Substitutions in a nanobody against a Flavobacterium LTXXQ motif family protein

The target, an LTXXQ motif family protein from Flavobacterium: MKKILAIFTFMLAFSLSAQAQDKKVSPESKGRQEAVELVDYLKLNSSDLENFSKLFQYKHEMMADPNLSAERKKEVSVIMERKIEGTLEPAQMEKLRANKALLEKLTH

The starting nanobody, numbered sequentially along its chain: DVQLQASGGGSVQAGGSLRLSCVASQNVSRFDIIGWYRQVPGSQRERVALIGFGNTYYAGSVEGRFTISRDNAKNSIYLQMNNLKPEDSAVYYCRATGYDLYWGQGTQVTVSS

Backbone model:
Amino acid sequence: MKKILAIFTFMLAFSLSAQAQDKKVSPESKGRQEAVELVDYLKLNSSDLENFSKLFQYKHEMMADPNLSAERKKEVSVIMERKIEGTLEPAQMEKLRANKALLEKLTH
Amino acid sequence: DVQLQASGGGSVQAGGSLRLSCVASQNVSRFDIIGWYRQVPGSQRERVALIGFGNTYYAGSVEGRFTISRDNAKNSIYLQMNNLKPEDSAVYYCRATGYDLYWGQGTQVTVSS
């Protein structure tokens, strides 16, 4: 009885702590914050916010892989720019490319 | 090395319908993002409809009237356009994005009042 209760209590405390930390630094949270930044910059709509949140979450999940080489990280960055471009109008992509700091942030 | 062939454009009266087709020379399941854009002379290409990331997007001006779809078996991308308006008149282009980004040739849509 005591051992089962202690395990349950430990798992519950661990869950609460992990959930709070994940909300602030998770790939999902990072991705959504970057999507908000892009949507604000280009004056995009809520459908774009959802789509870019998923795209940037994916980037952060990929970049968090401890086995990812420096060369593979560069390839991910090129692919990310391509996927952003494939979602935007040509004029919007041109405006994004003129903001090199933002483009760098969103692709790395 | 990937070619997209768009077709199905034409002239139609306001309120009418057209279905645009875009046939890829390679398997369309290889593309993460597929879509339709349109261009009026003197303007840049505007986004009309996309499929990507498990979601669809429609420009506000076409939502509820246009439907984008993909048929992987036929290597095709479609745009069903209903209740057409004169402001829908444009050259329509399909685009597919995967490892690379490809544009189709345009197909003209003309809607008369």
């Amino acid at each position: 009885m005591k051992k089962i209760l202690a395990i349950f209590t430990f798992m519950l405390a661990f869950s609460l702590s992990a959930q709070a930390q994940d909300k602030k630094v998770s790939p999902e949270s990072k991705g959504r914050q970057e999507a908000v930044e892009l949507v604000d910059y280009l004056k995009l709509n809520s459908s774009d916010l959802e789509n870019f949140s998923k795209l940037f979450q994916y980037k952060h999940e990929m970049m968090a892989d401890p086995n990812l080489s420096a060369e593979r990280k560069k390839e991910v960055s090129v692919i990310m720019e391509r996927k952003i471009e494939g979602t935007l109008e040509p004029a919007q992509m041109e405006k994004l490319r003129a903001n090199k700091a933002l483009l760098e942030k969103l692709t790395h | 090395d990937v070619q997209l062939q768009a077709s199905g454009g034409g002239s139609v009266q306001a309120g009418g319908s057209l279905r645009l087709s875009c046939v890829a020379s390679q398997n369309v399941s290889r593309f993460d993002i597929i879509g339709w854009y349109r261009q009026v002379p003197g303007s840049q290409r505007e986004r009309v409809a996309l499929i990507g990331f498990g979601n669809t997007y429609y420009a506000g001006s076409v939502e509820g009237r246009f439907t984008i779809s993909r048929d992987n078996a036929k290597n095709s991308i479609y745009l069903q356009m209903n209740n057409l308006k004169p402001e829908d008149s444009a050259v329509y282009y399909c685009r597919a994005t995967g490892y690379d980004l490809y544009w189709g040739q345009g197909t003209q849509v003309t809607v008369s009042s």

All structures and binding changes described here were predicted by computation, and none was measured.

Trial 1, p.Asp32Ala + p.Asn55Ser, was predicted to bind far worse than the starting nanobody, which remained the current lead. Asp32 in CDR1 had formed a salt bridge with target Lys83, and Asn55 in CDR2 a hydrogen bond with target Asn51. The variant could not be placed reliably, perhaps because alanine lacks the charge and serine has less reach.

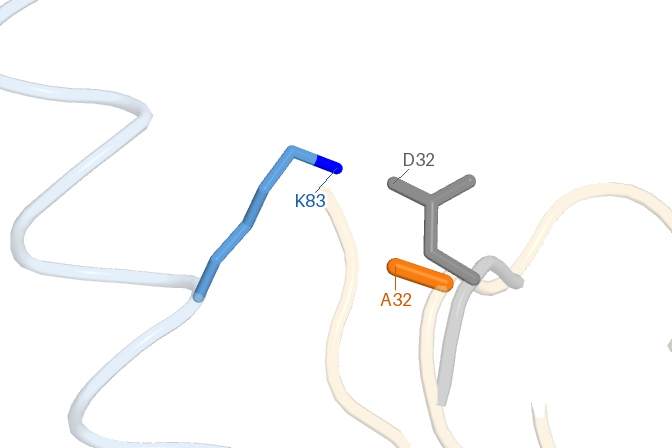
p.Asp32Ala near target Lys83, overlaid on the earlier pose, with the old side chain gray, the new one orange and the target blue. In every panel, a dashed line is a polar contact in that particular model; the discussion ignores those that don't recur across predictions.

In trial 2, p.Arg95Thr + p.Thr97Lys was computed to be highly unfavorable. In CDR3, Arg95 had hydrogen-bonded to the target backbone at Glu85, Gly86 and Leu88, while Thr97 rested against target Arg82 and Gly86. No dependable pose emerged. Threonine was probably too short to replace arginine, and lysine may have been repelled by target Arg82.

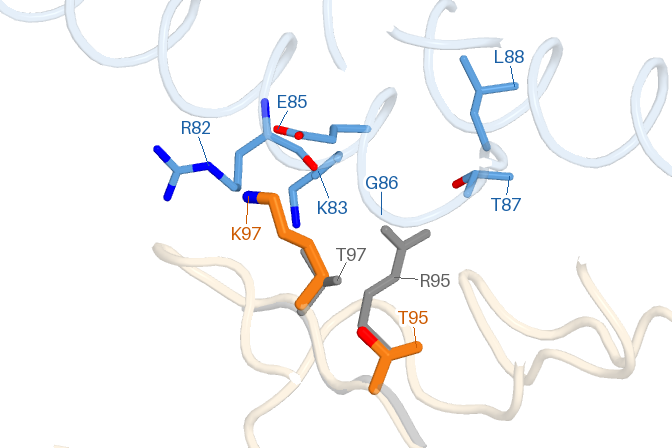
p.Arg95Thr + p.Thr97Lys overlaid on the earlier pose, with target Arg82, Lys83 and Glu85 through Leu88.

Trial 3, p.Tyr57Thr + p.Arg95Tyr, made predicted binding much weaker. Tyr95 only grazed target Arg82 and kept none of arginine's backbone bonds. The nanobody shifted: Thr57 in CDR2 met target Glu89, whereas Tyr57 had brushed the region around target Asn51. New CDR3 contacts with target Lys83 and Arg72 apparently did not offset these changes and the loss of framework contacts with target Leu88 and Glu89.

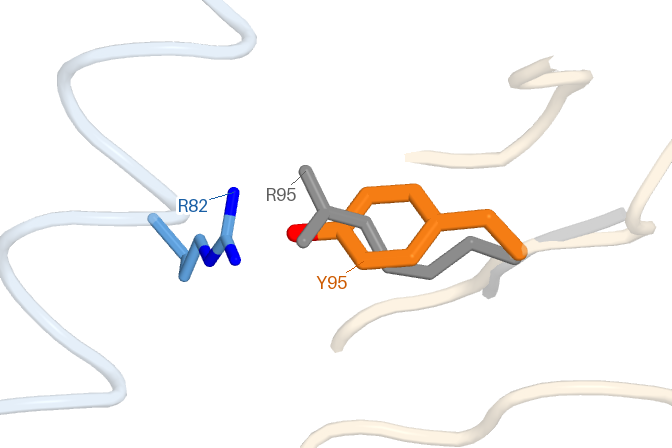
p.Arg95Tyr near target Arg82, with the old binder overlaid on the new pose.

For trial 4, p.Phe53His + p.Arg95Met, the predicted effect was strongly negative. Phe53 in CDR2 had made a hydrophobic contact with target Leu55. Histidine is more polar, and methionine lacks arginine's side-chain hydrogen-bond donors, so either could explain why no convincing complex was found.

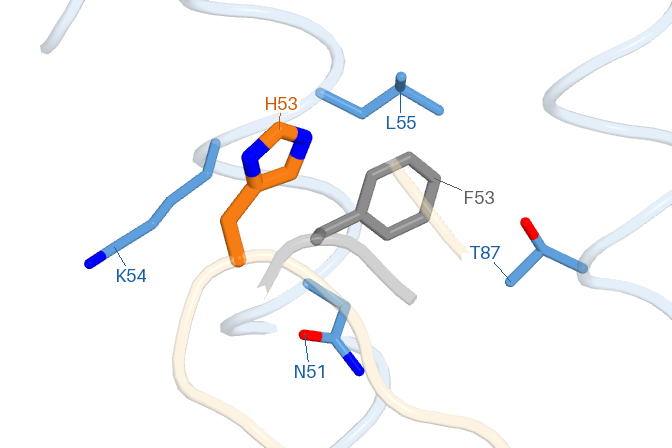
p.Phe53His with target Asn51, Lys54, Leu55 and Thr87.

Trial 5, p.Asp100Gly + p.Leu101Ile, was predicted to impair binding severely. In CDR3, Ile101 lay against target Glu85 as leucine had, but Gly100 gave up aspartate's salt bridge to target Arg82. The missing charge pair was the likelier cause, although the substitutions were not tested separately.

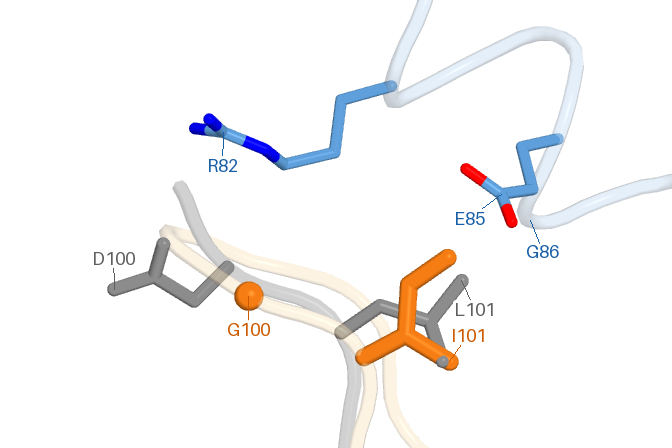
p.Asp100Gly + p.Leu101Ile with target Arg82, Glu85 and Gly86.

With p.Asp32Phe + p.Arg95Gly in trial 6, predicted binding was far weaker. The pair removed both the acidic partner of target Lys83 and the side chain that gripped the backbone around target Gly86. The pose was uncertain, and neither an aromatic ring nor glycine would be expected to replace those polar interactions.

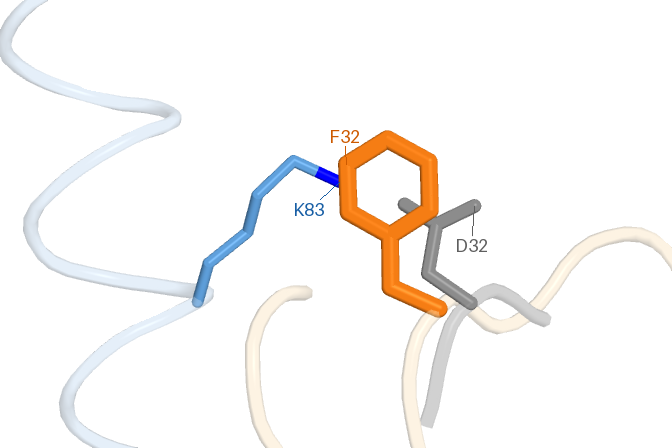
p.Asp32Phe overlaid on the earlier pose beside target Lys83.

Trial 7, p.Asp32Gln + p.Thr97His, was computed to be very unfavorable. Glutamine can form hydrogen bonds but offers no charge to target Lys83, and histidine may have been too bulky where threonine had sat against target Arg82 and Gly86. Without a reliable pose, both explanations remained tentative.

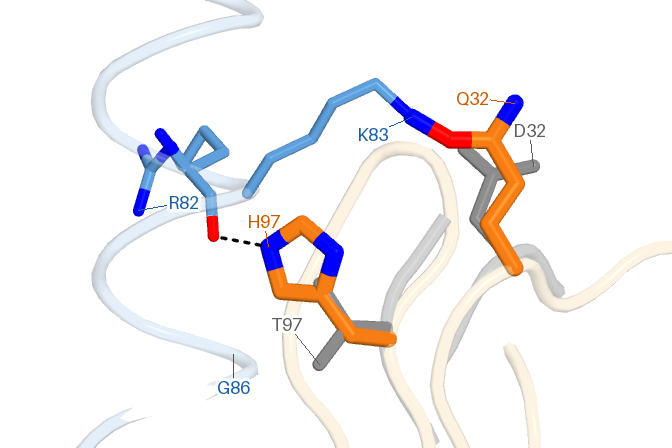
p.Asp32Gln + p.Thr97His with target Arg82, Lys83 and Gly86.

In trial 8, p.Ile33Leu + p.Tyr99Ile was predicted to bind worse. In CDR1, Leu33 stayed against target Gly86 but exchanged isoleucine's contact with target Lys83 for one with Thr87. Ile99 in CDR3 kept the hydrogen bond to target Arg82, which used the binder's backbone. Altered branching at position 33 or loss of the tyrosine ring could have been responsible.

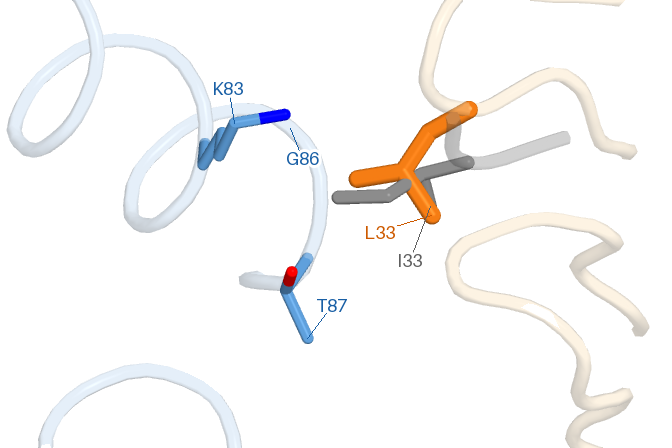
p.Ile33Leu with target Lys83, Gly86 and Thr87.

The predicted effect of trial 9, p.Tyr99Leu + p.Asp100Gly, was sharply negative. Leu99 preserved the backbone bond to target Arg82, but the neighboring salt bridge disappeared. Binder Ile33 gained contact with target Thr87, while framework Trp103 left target Pro90. Together with trial 5, this pointed to a need for Asp100.

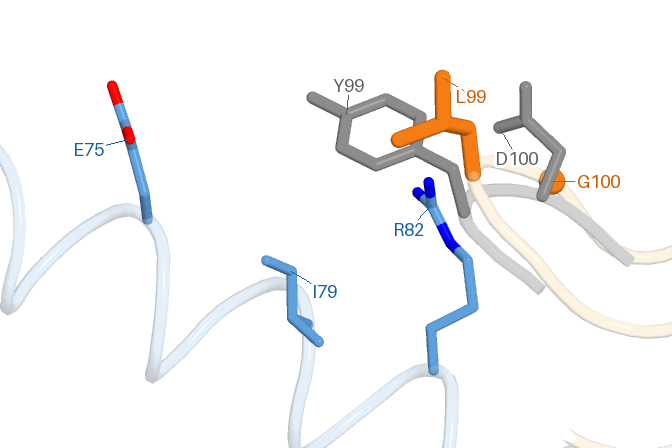
p.Tyr99Leu + p.Asp100Gly with target Glu75, Ile79 and Arg82.

Trial 10, p.Phe53His + p.Asp100Arg, was predicted to bind much worse. No trustworthy pose was obtained. Reversing the charge opposite target Arg82 plausibly turned attraction into repulsion, while histidine again replaced the hydrophobic ring that had touched target Leu55.

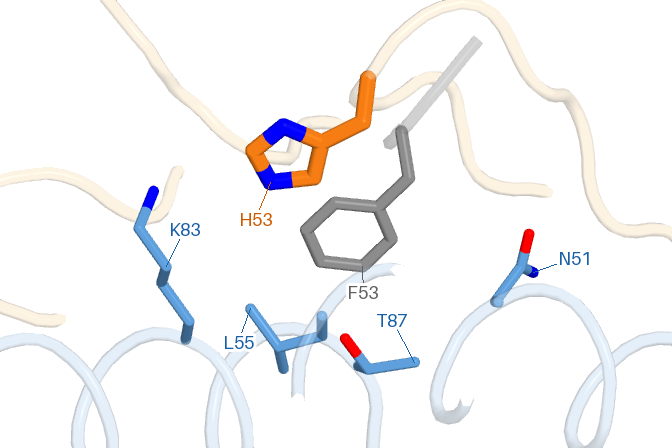
p.Phe53His with target Asn51, Leu55, Lys83 and Thr87.

In trial 11, p.Asp100Glu + p.Leu101Val was computed to be unfavorable. Val101 still met target Glu85, and binder Ile33 and Tyr37 gained contacts with target Thr87 and Pro90, respectively. Glu100, however, only skimmed target Arg82 despite keeping the negative charge. The salt bridge therefore seemed to depend on side-chain length as well.

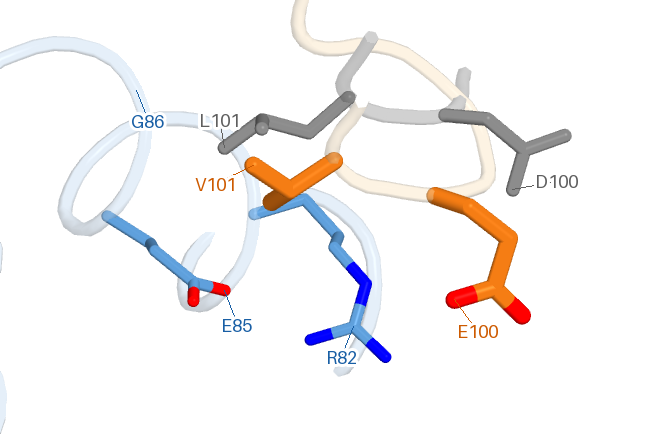
p.Asp100Glu + p.Leu101Val with target Arg82, Glu85 and Gly86.

Trial 12, p.Ile33Thr + p.Leu101Ile, gave weaker predicted binding. Thr33 added a hydrogen bond to the backbone of target Gly86 but lost contact with target Lys83. Ile101 stayed against target Glu85, and binder Asn55 gained packing against target Asn51. A new hydrogen bond must repay the cost of displacing water, and here it may not have made up for the lost nonpolar contact.

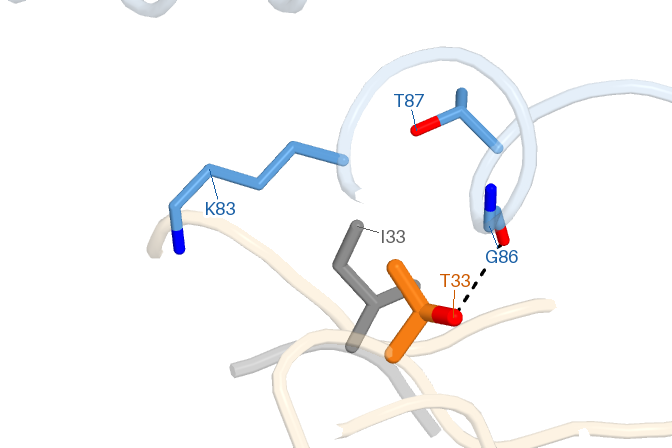
p.Ile33Thr with target Lys83, Gly86 and Thr87.

In trial 13, p.Ile33Asn + p.Leu101Pro was predicted to impair binding greatly. Asn33 touched target Gly86 but no longer Lys83, and Pro101 lost target Glu85 without finding another stable partner. Proline may also have distorted CDR3 by restricting its backbone.

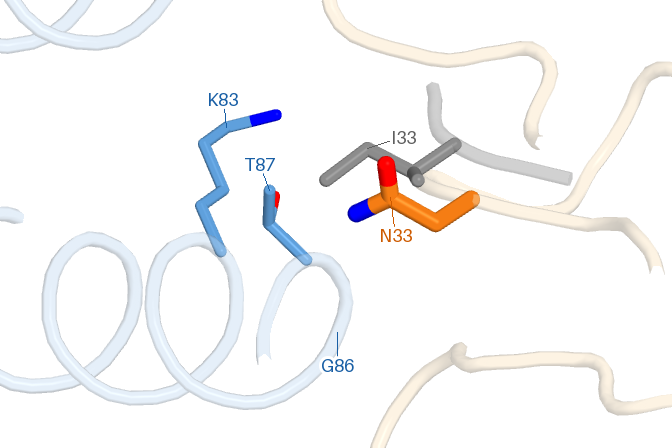
p.Ile33Asn with target Lys83, Gly86 and Thr87.

For trial 14, p.Asn55Asp + p.Asp100Arg, predicted binding was far weaker. Arg100 again put a positive charge where target Arg82 had found a negative one. Asp55 lacked asparagine's side-chain donor, which may have mattered for bonding to target Asn51. The modelled complex was too uncertain to confirm either idea.

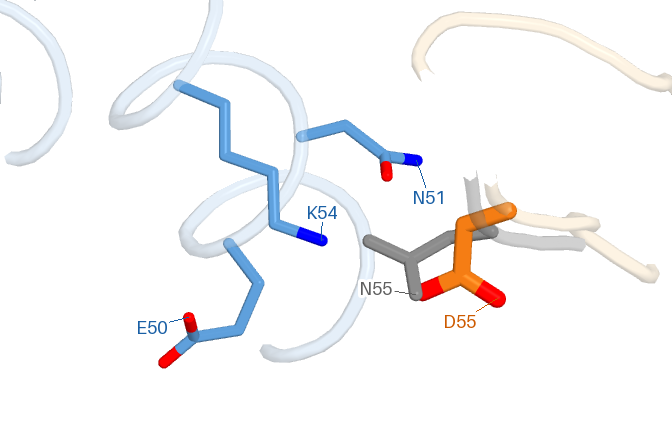
p.Asn55Asp with target Glu50, Asn51 and Lys54.

Trial 15, p.Ile33Val + p.Leu50Lys, had a large negative predicted effect. Valine trimmed the side chain that had touched target Lys83 and Gly86, while lysine introduced a charge where Leu50 in CDR2 had leaned on target Thr87. Burying that charge could be costly, though there was no secure pose to inspect.

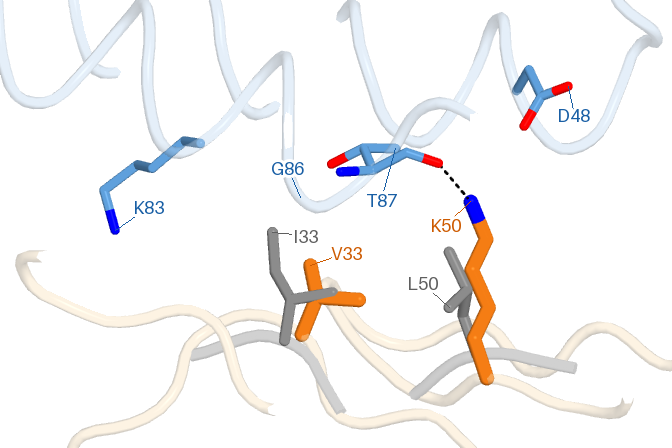
p.Ile33Val + p.Leu50Lys with target Asp48, Lys83, Gly86 and Thr87.

In trial 16, p.Tyr57His + p.Thr97Trp was predicted to bind far worse, so the starting nanobody was still the current lead. The variant's placement was unresolved. Tyr57 had made only glancing contacts, making tryptophan beside target Arg82 and Gly86 the likelier problem. Crowding would also fit the results with Lys97 and His97, although each came with another substitution.

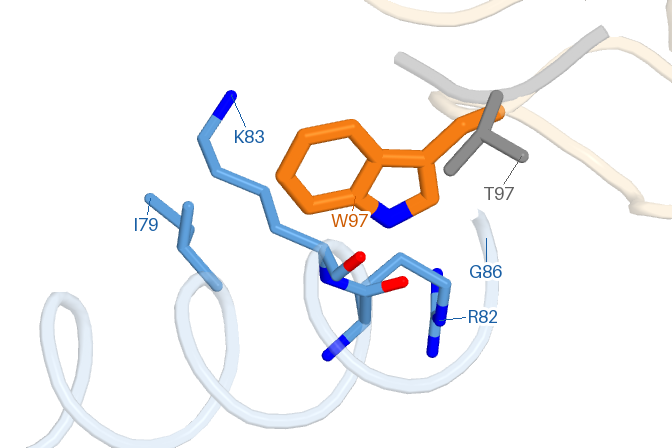
p.Thr97Trp overlaid on the earlier pose, with target Ile79, Arg82, Lys83 and Gly86.

In trial 17, p.Gly52Phe + p.Thr56Ile was predicted to improve binding, and the variant became the current lead. In CDR2, Gly52 had hardly reached target Asn51, whereas Phe52 lay against both Asn51 and Thr87, spanning two target helices. Position 56 made no lasting target contact before or after, so filling space with the ring was the more plausible benefit, though it was not isolated.

Nearby contacts also changed. Binder Tyr57 now pressed against and hydrogen-bonded to target Asn51, and the backbone of binder Gly98 bonded to target Lys83. In exchange, binder Ile33, Leu50 and Phe53 lost their respective contacts with target Gly86, Thr87 and Leu55.

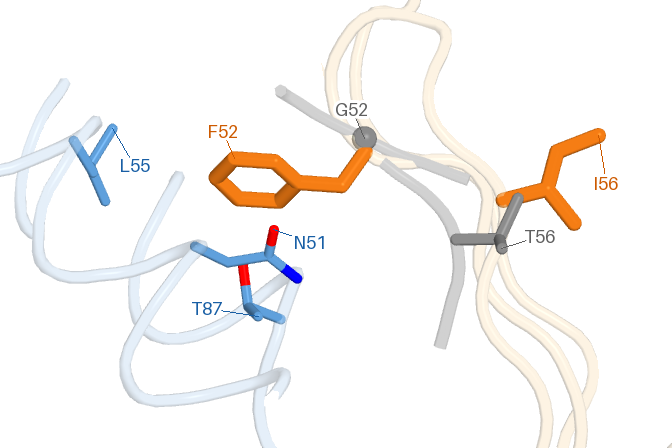
p.Gly52Phe + p.Thr56Ile with target Asn51, Leu55 and Thr87.

Trial 18, p.Tyr57Asn + p.Tyr99Gln, made predicted binding stronger than that of the current lead, and both substitutions were carried forward. Asn57 kept the contact with target Ser47 and the hydrogen bond to target Asn51, shedding only tyrosine's packing against the latter. Gln99 touched target Ile79 as Tyr99 had, and recovered the backbone bond to target Arg82 seen in the starting nanobody. Smaller polar side chains may have fitted these sites more easily, but their separate contributions were unknown.

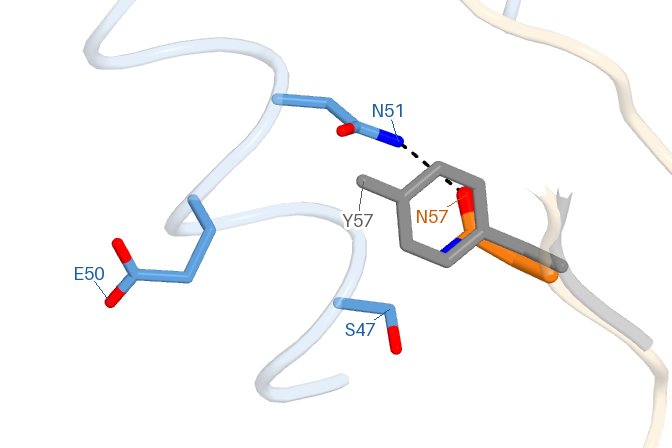
p.Tyr57Asn with target Ser47, Glu50 and Asn51.

Trial 19, p.Gly98Trp + p.Leu101Met, left predicted binding about the same, and the current lead was retained. In CDR3, Trp98 kept glycine's backbone bond to target Lys83, and Met101 reached target Gly86 as well as Glu85. Framework Tyr37 gained a hydrogen bond to the backbone of target Thr87. The contacts did not explain why these additions brought no clear benefit.

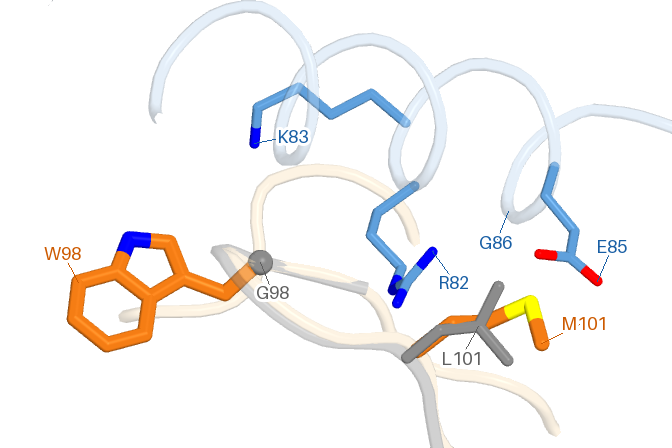
p.Gly98Trp + p.Leu101Met with target Arg82, Lys83, Glu85 and Gly86.

The best design overall came from trial 18 and carried p.Gly52Phe + p.Thr56Ile + p.Tyr57Asn + p.Tyr99Gln. It was predicted to bind far better than the starting nanobody, and its interface was modelled with confidence.

The final sequence: DVQLQASGGGSVQAGGSLRLSCVASQNVSRFDIIGWYRQVPGSQRERVALIFFGNINYAGSVEGRFTISRDNAKNSIYLQMNNLKPEDSAVYYCRATGQDLYWGQGTQVTVSS

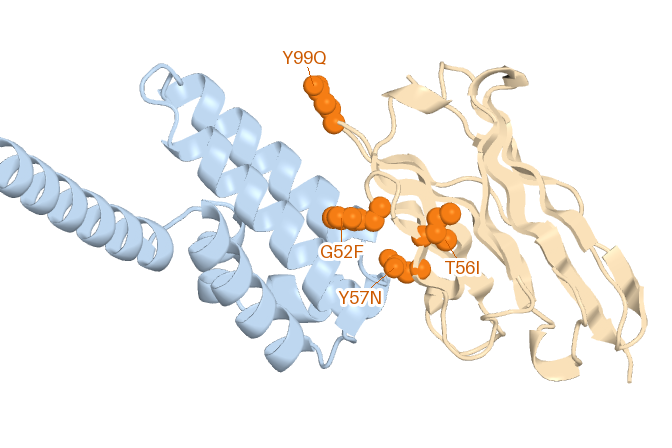
The whole final complex, with the target pale blue, the binder pale orange and side chains that differ from the start as orange spheres.

Against this target, the predictions favored a binder that kept its charged anchors: Asp32 opposite target Lys83, Asp100 opposite target Arg82, and Arg95 donating hydrogen bonds to the target backbone at Glu85, Gly86 and Leu88. They also favored hydrophobic Ile33, compact Thr97 and a nonpolar residue such as leucine or methionine at binder position 101. The framework contributed too, although it was never varied: Arg47 paired with target Asp48, Tyr37 and Arg47 bonded to the target backbone, and Gln44, Arg45 and Trp103 covered the patch at target Pro90 and Ala91.

The predicted gains came around that core, with an aromatic ring at binder position 52 bridging target Asn51 and Thr87, and amide side chains at binder positions 57 and 99. The predictions argued against removing or reversing the anchoring charges, lengthening Asp100, enlarging Thr97, replacing Ile33, or putting lysine at position 50 or proline at 101. Because every trial paired two substitutions, these preferences for single positions remained inferences.